The target was a phosphatase from Streptomyces, or possibly one domain of it.

Target sequence: MTHLPATPRGRRPHRPGPAEGLRAHSAALRSHAERLRSVAADLERRGPDTDPLRVEVSALADRCAVAAGGLTLAAVQLDGRRRPRRGSDDRT

The site was a helical surface on which charged side chains alternate with small nonpolar ones. The binder was a nanobody of 116 residues, numbered here sequentially along the chain rather than by an antibody scheme.

Starting nanobody: QVQLQESGGGLVQAGGSLRLSCVASGRTSGLLAMVWFRQAPGKERKFVAAITISTTIYAESVKGRFTISRDNAKNTVHLQMNSLKPEDTAVYYCHSRDWVTGIHYWGKGTQVTVSS

The two are predicted to dock like this:
């Protein structure tokens, strides 16, 4: 992207559009899920007294992963609506 | 709002098997993890096994002998208990927590008795 020619008046340096913003939040939630899974692994090493807490942490990681998937789907749908060369009303 | 109902407990000889079931009813969409606990007389309730969306977790004392599984279509969780030992004797409870409300739900428990 930064290797492109000088930006024309109608183009800007890369700033997040709405779909890119959703993907960034999705990636952040996936990163949180991974860190929560790492915490669960640490708890396993601390012994069996942590088993109930490991369940709670794993469920929270699942919650983050589900939310991340939802944001990714929303970004895909938004990209589908923004295709500049397609007039949706011209199809029928 | 949510009700949990255990079944499948009973009396069994050491080395035998039992299969417990926990049926969840009501507004179950907020229940991400289902957990089995057990409580022997005079002792604290102890974790046995759990199933989440992505993983299963077992107490060390039951690994290799117990298997947790889930039937999402029936909102049912099963605990297959093989190679039972007298120390597995307890009341087994099904538990879940609603991740939206934070409310804890417990079943009434089912008795498992393993004789020598």
């Amino acid at each position: 992207m930064t290797h492109l020619p000088a930006t024309p008046r109608g183009r800007r340096p890369h700033r997040p559009g709405p779909a890119e913003g959703l993907r960034a939040h999705s990636a952040a939630l996936r990163s949180h899920a991974e860190r929560l899974r790492s915490v669960a692994a640490d708890l396993e090493r601390r012994g069996p007294d942590t088993d109930p807490l490991r369940v709670e942490v794993s469920a929270l990681a699942d919650r983050c992963a589900v939310a991340a998937g939802g944001l990714t789907l929303a970004a895909v749908q938004l990209d589908g609506r923004r295709r500049p060369r397609r007039g949706s009303d011209d199809r029928t | 709002q949510v009700q949990l109902q255990e079944s499948g407990g009973g009396l069994v000889q050491a080395g035998g098997s039992l299969r417990l079931s926990c049926v969840a009813s009501g507004r179950t969409s907020g229940l991400l993890a289902m957990v089995w606990f057990r409580q022997a007389p005079g002792k604290e309730r102890k974790f046995v096994a759990a199933i989440t969306i992505s993983t299963t977790i077992y107490a060390e004392s039951v690994k290799g002998r117990f298997t947790i599984s889930r039937d999402n279509a029936k909102n049912t969780v099963h605990l297959q208990m093989n190679s039972l030992k007298p120390e597995d004797t307890a009341v087994y409870y099904c538990h879940s927590r609603d991740w939206v409300t934070g409310i804890h739900y417990w079943g009434k428990g089912t008795q498992v008795t393993v004789s020598s």

All structures and outcomes below were computed, and experiments might show something different.

At the start, the nanobody's CDR2 loop hydrogen-bonded to target D62 through T52, S54 and the backbone of I53. Its A50, I57 and framework F47 gathered around target V55, while L32 in CDR1 and W99 in CDR3 rested against target R63. Salt bridges joined binder K63 to target E44 and binder R97 to target E56. Each trial changed the best nanobody so far, called the parent sequence, and was compared with it.

## Trial 1: A59P and R97G

Combining A59P in CDR2 with R97G in CDR3 was predicted to be strongly deleterious. Binder A59 had only grazed target D51, whereas R97 had paired with target E56. The variant had no reliable binding pose. Glycine cannot form that salt bridge and proline restricts the backbone, so either change could have been responsible.

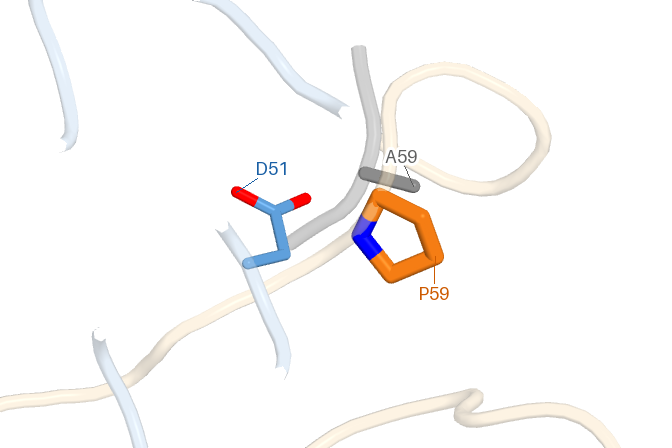
A59P beside target D51, with the old side chain in gray, the new one in orange and the target in blue. The close-ups each come from a single predicted structure, whose polar contacts are dashed; the description keeps to bonds found in a majority of the models.

## Trial 2: S54L

With S54L in CDR2, the modelled interface improved. Serine had hydrogen-bonded to target D62; leucine bonded to it through the backbone and also packed against it. Binder I53 lost its backbone bond to D62 but reached target V66, and binder T55 gained backbone and side-chain bonds to D62. The added packing and rearranged bonds probably outweighed the lost hydroxyl. S54L was carried forward.

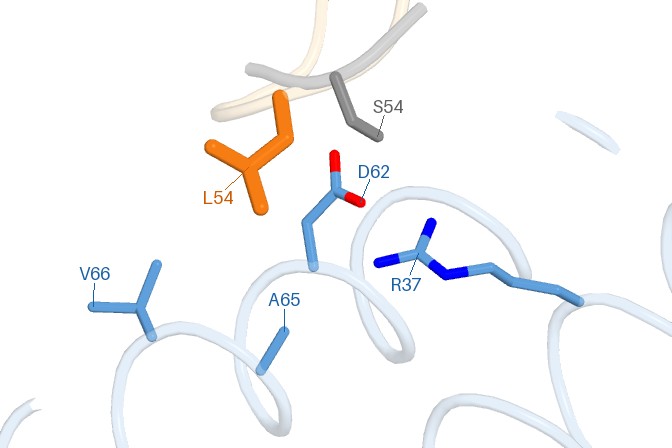
S54L with target R37, D62, A65 and V66.

## Trial 3: T52Y

The CDR2 change T52Y was expected to reduce affinity greatly. Threonine had lain against target S58 and A59 while hydrogen-bonding to D62. With tyrosine, the nanobody could not be placed confidently, perhaps because the loop in this parent sequence could not accommodate the ring.

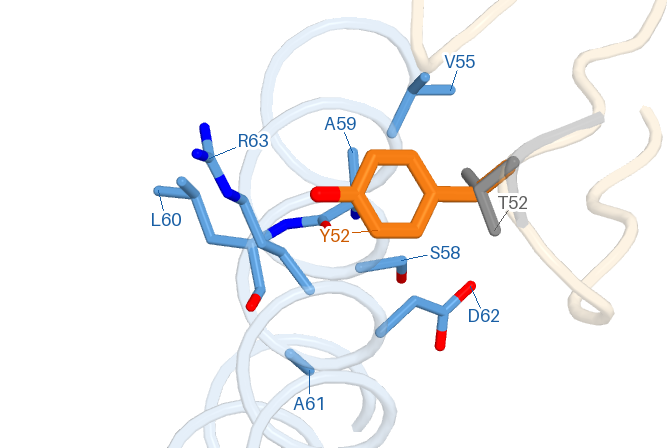
T52Y, overlaid on the parent's pose, with target V55, S58, A59 and D62.

## Trial 4: A50Q

A50Q in CDR2 made the modelled interface deteriorate sharply. Alanine had sat against target V55, and no dependable complex emerged after the change. A longer, polar side chain was probably a poor match for this close nonpolar contact.

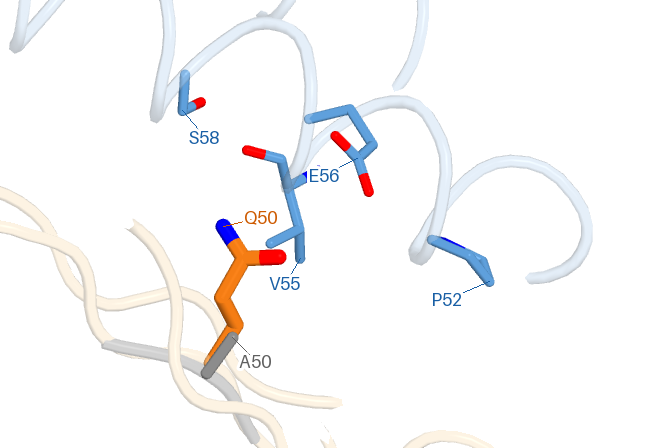
A50Q, overlaid on the parent's pose, near target P52, V55, E56 and S58.

## Trial 5: V35Q, T52E and A59L

Together, V35Q in CDR1 and T52E and A59L in CDR2 were predicted to be highly deleterious. Binder V35 and A59 had only brushed target V55 and D51, respectively, while T52 had bonded to target D62. The new pose was uncertain. Repulsion between glutamate and D62 is plausible, but its effect could not be separated from the other changes.

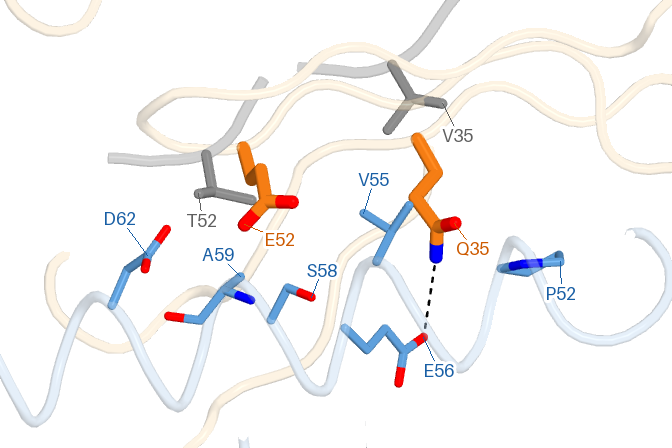
T52E and V35Q with target V55, S58, A59 and D62.

## Trial 6: G30S, I53P and H104R

The combination of G30S in CDR1, I53P in CDR2 and H104R in CDR3 was expected to enhance affinity. Position 30 made no lasting contact before or after. Proline lay against target D62, where isoleucine had met V66, and arginine formed a salt bridge to target E56 that histidine had lacked. Binder F47 gained contact with target P52, while I57 lost target R54. The new charge pair or a stiffer CDR2 may have helped. All three changes entered the parent sequence.

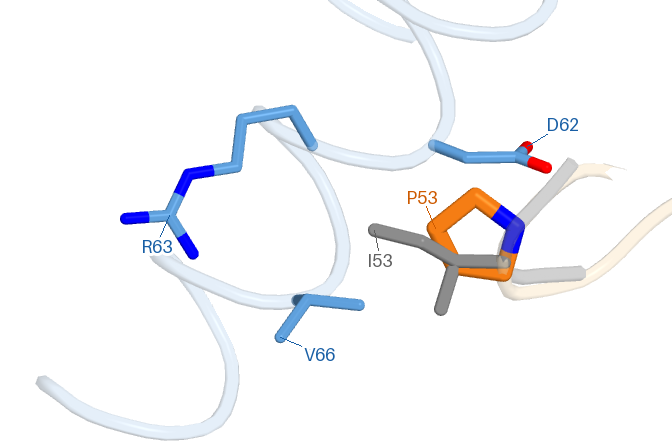
I53P beside target D62, R63 and V66.

## Trial 7: T52H

The modelled interface deteriorated severely with T52H. Threonine had touched target A59 and hydrogen-bonded to D62, and the histidine variant found no convincing pose. Histidine can also form hydrogen bonds, but its ring may have held the polar atoms in unsuitable places.

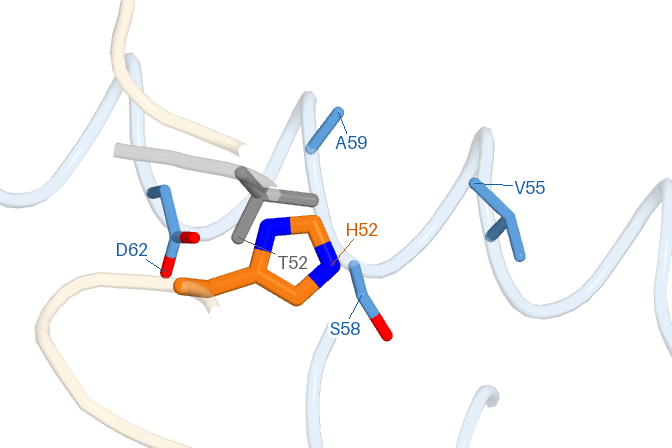
T52H with target V55, S58, A59 and D62.

## Trial 8: L32I and A59P

A large loss of affinity was predicted for L32I with A59P. Binder L32 had rested on target A59 and R63, and binder A59 had skimmed target D51. The variant's placement was unreliable. A59P had now appeared in two unfavorable combinations, which cast suspicion on the proline, although it was never tested alone.

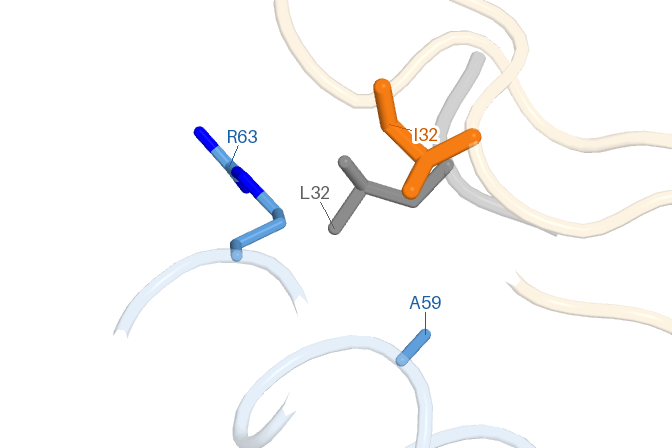
L32I next to target A59 and R63.

## Trial 9: L54Y

L54Y was predicted to be deleterious. Tyrosine kept leucine's backbone bond to target D62 and its packing against D62 and V66, and also reached A65. Binder T52, P53 and I57 gained packing, but L32 lost target A59 and F47 lost target P52. The larger ring may have improved the fit around CDR2 at a cost elsewhere.

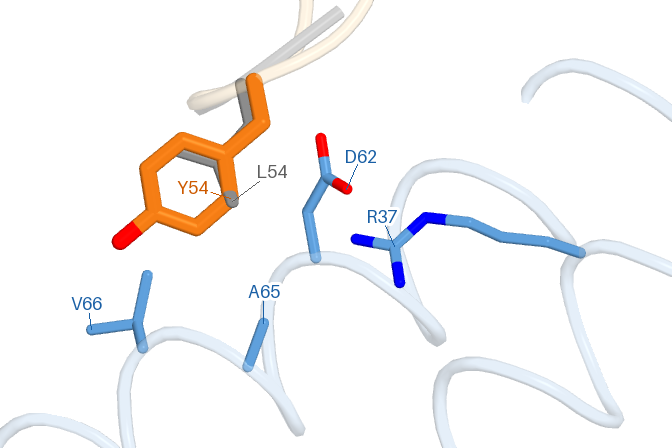
L54Y with target R37, D62, A65 and V66.

## Trial 10: L54T

At the same position, L54T was expected to reduce affinity. Threonine added a side-chain hydrogen bond to target D62 but no longer reached V66. Binder T55 lost its bonds to D62, and the salt bridge from binder K63 to target E44 disappeared. As with the original serine, a small hydroxyl side chain here seemed to engage D62 at the expense of its neighbor.

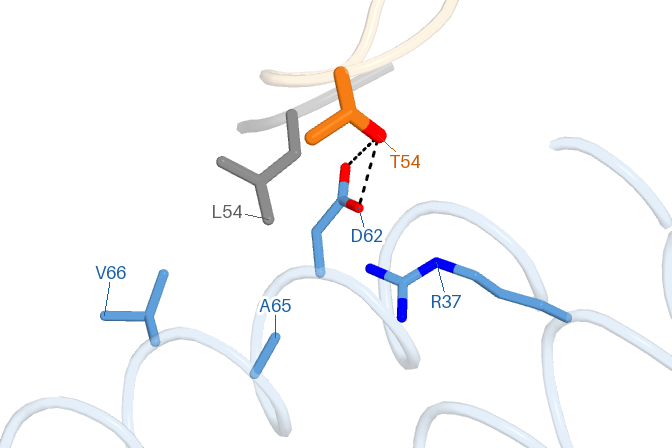
L54T near target R37, D62, A65 and V66.

## Trial 11: A33S and L54G

Pairing A33S in CDR1 with L54G caused a steep deterioration of the modelled interface. Binder A33 had made only glancing contact with target V55 and A59, while L54 had covered target D62 and V66. No trustworthy pose remained. Glycine would remove that packing and could loosen the loop, though this trial did not isolate it.

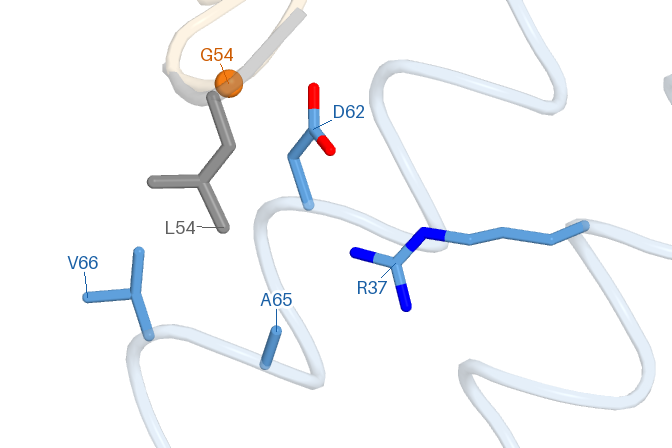
L54G with target R37, D62, A65 and V66.

## Trial 12: R104P

The prediction for R104P in CDR3 was deleterious. Arginine's salt bridge to target E56 was lost, proline made no stable contact, and the other contacts stayed as they were. This suggested that the charge pair was useful, although proline may also have strained the loop.

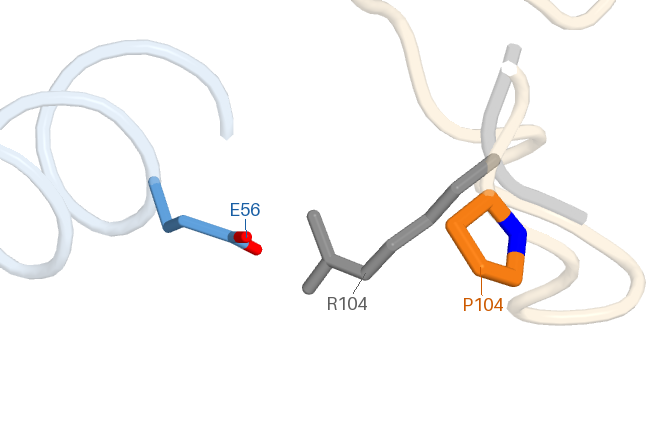
R104P beside target E56.

## Trial 13: R97G

On its own, R97G was expected to reduce affinity. Glycine offered nothing in place of the salt bridge to target E56, and binder F47 lost contact with target P52. R104 apparently could not make up for the missing arginine.

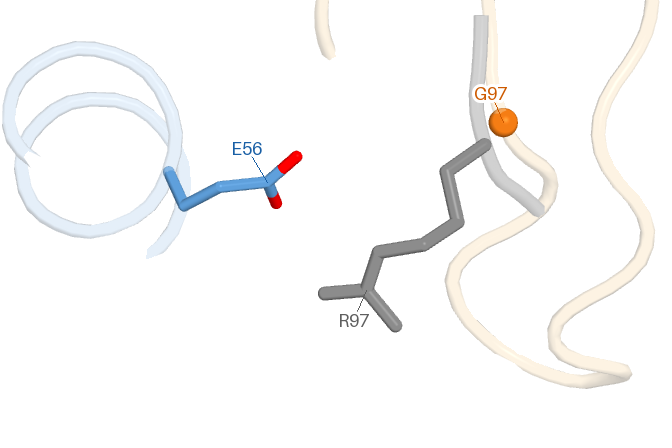
R97G beside target E56.

## Trial 14: T52Y

T52Y was tried again and this time was predicted to be beneficial. Tyrosine exchanged threonine's hydrogen bond to target D62 for one to the backbone of target V55, and lay across S58, A59 and D62. Binder P53 shifted from target D62 to V66, L54 reached target A65, and the backbone of Y58 bonded to target R54. Binder F47 and A50 lost their contacts with target P52 and V55, respectively.

The parent sequence differed from that of trial 3 only by G30S, I53P and H104R. The adjacent proline may have shaped the loop to accept the ring, but this was not tested separately. T52Y was kept.

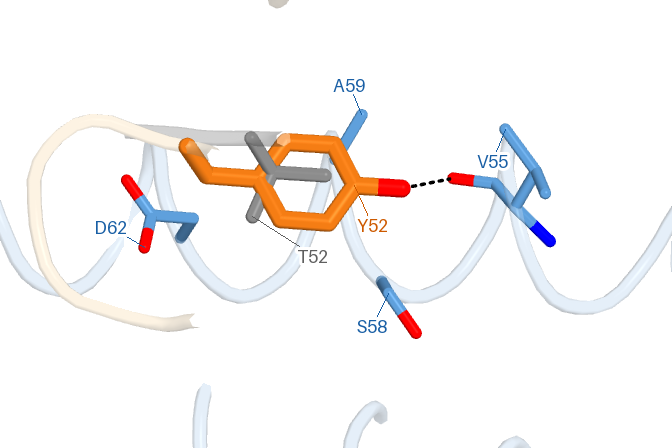
T52Y with target V55, S58, A59 and D62.

## Trial 15: Y52F, P53D and I57T

The CDR2 changes Y52F, P53D and I57T were together expected to reduce affinity drastically. No pose could be assigned with confidence. Phenylalanine lacked the hydroxyl for bonding to the target V55 backbone, aspartate put a charge where proline had met target V66, and threonine shortened a side chain that had covered target R54, V55 and S58. Any of these could have contributed.

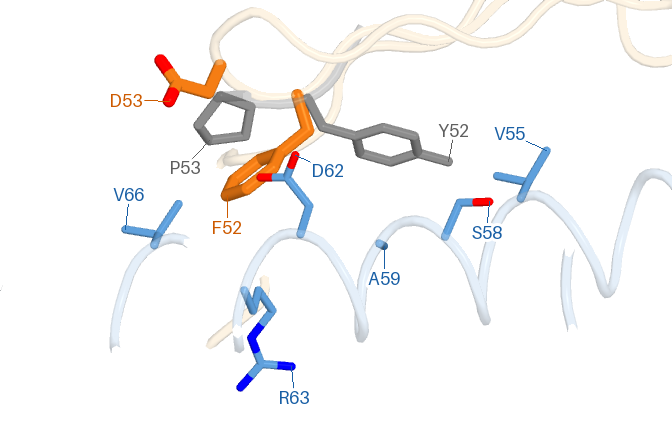
Y52F and P53D, overlaid on the parent's pose, with target V55, S58, A59, D62, R63 and V66.

## Trial 16: P53R

With P53R alone, the modelled interface deteriorated greatly. Proline had rested against target V66, and the arginine variant had no well-defined placement. A long, charged side chain probably suited neither that nonpolar contact nor the loop's shape, even with acidic target D62 nearby.

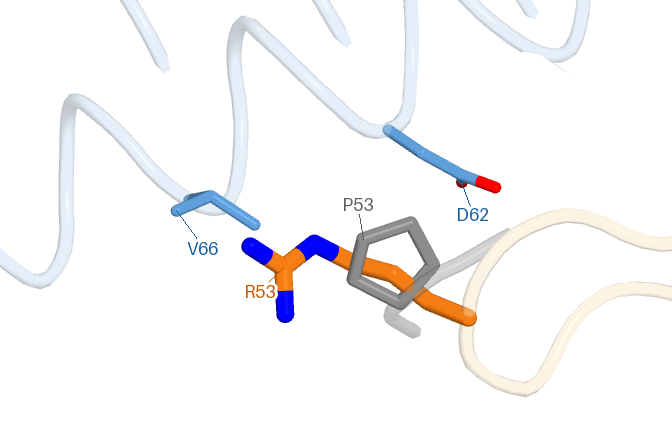
P53R near target D62 and V66.

## Trial 17: L32P, T55R and A59V

L32P, T55R and A59V were predicted to be strongly deleterious as a set. Binder L32 had contacted target A59 and R63, T55 had bonded to target D62, and binder A59 had lightly touched target D51 and R54. The resulting complex was too uncertain to interpret. A distorted CDR1 and disrupted bonding to D62 were both possible causes.

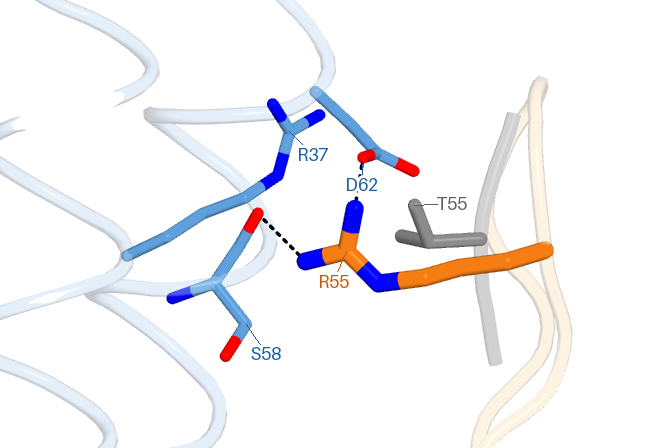
T55R with target R37, S58 and D62.

## Trial 18: Y52W

Y52W was expected to reduce affinity by a wide margin. Tryptophan packed against target V55, S58, A59 and D62 but lost the hydrogen bond to the V55 backbone. Binder T55 gained packing against D62 as L54 lost it. An aromatic surface alone seemed insufficient, pointing to tyrosine's particular shape and hydroxyl.

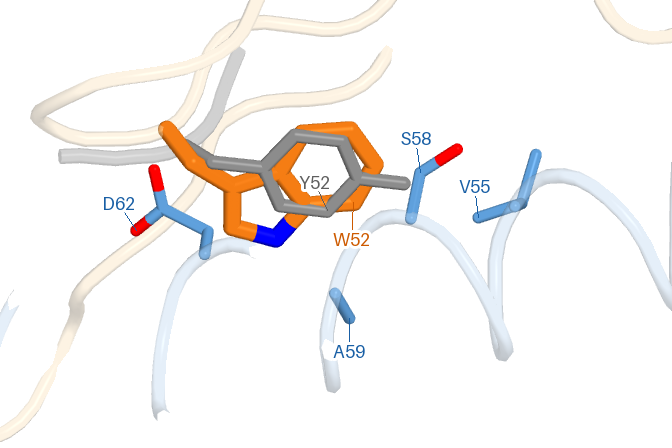
Y52W with target V55, S58, A59 and D62.

## Trial 19: A33S and T55S

The modelled interface improved when A33S was combined with T55S. Position 33 had no persistent target contact in either form, and S55 preserved threonine's backbone and side-chain bonds to target D62. Binder L32 lost its packing against target R63, as did L54 against D62. These contacts did not explain the gain, and neither change could be credited alone. Both were kept.

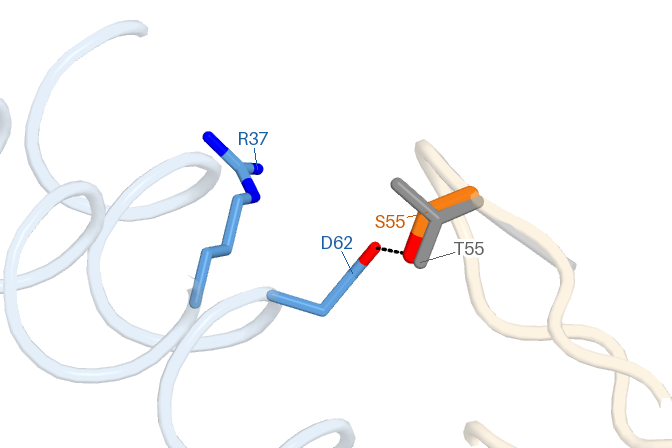
T55S beside target R37 and D62.

## The resulting design

The design from trial 19 was the best overall, with a confidently predicted interface that was far better than the starting one. It carried G30S, A33S, T52Y, I53P, S54L, T55S and H104R.

Final nanobody: QVQLQESGGGLVQAGGSLRLSCVASGRTSSLLSMVWFRQAPGKERKFVAAIYPLSTIYAESVKGRFTISRDNAKNTVHLQMNSLKPEDTAVYYCHSRDWVTGIRYWGKGTQVTVSS

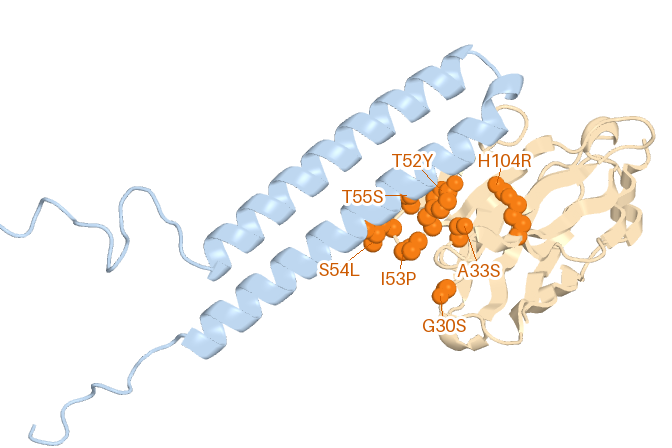
The final complex, with the target in pale blue, the nanobody in pale orange and the side chains that differ from the start as orange spheres.

## What the target wants from a binder

The predictions favored an interface carried by CDR2, lying along the target helix from R54 to V66. At binder position 52 they favored tyrosine, which packed along the helix and bonded to its backbone, but only once S30, P53 and R104 were present. Proline at 53 and leucine at 54 covered the nonpolar patch at target A65 and V66. A small hydroxyl side chain at 55, together with the loop backbone, supplied hydrogen bonds to target D62.

Around this core, the favored design kept nonpolar F47 and I57 against target V55, W99 against target R63, and a small alanine at binder position 50. Positive side chains met the acidic residues, with R97 and R104 at target E56 and K63 at target E44. Binder E60 also lay close to E44, a possible repulsion that no trial examined.

The predictions argued against removing either of those arginines and against glutamine at binder position 50, histidine or tryptophan at 52, arginine at 53, and serine, threonine or tyrosine at 54. Replacing binder L32 or A59 was also unfavorable, though only tested in combinations. Extra local contacts did not guarantee a better modelled interface, and a change rejected in one parent sequence could be worth trying again in another.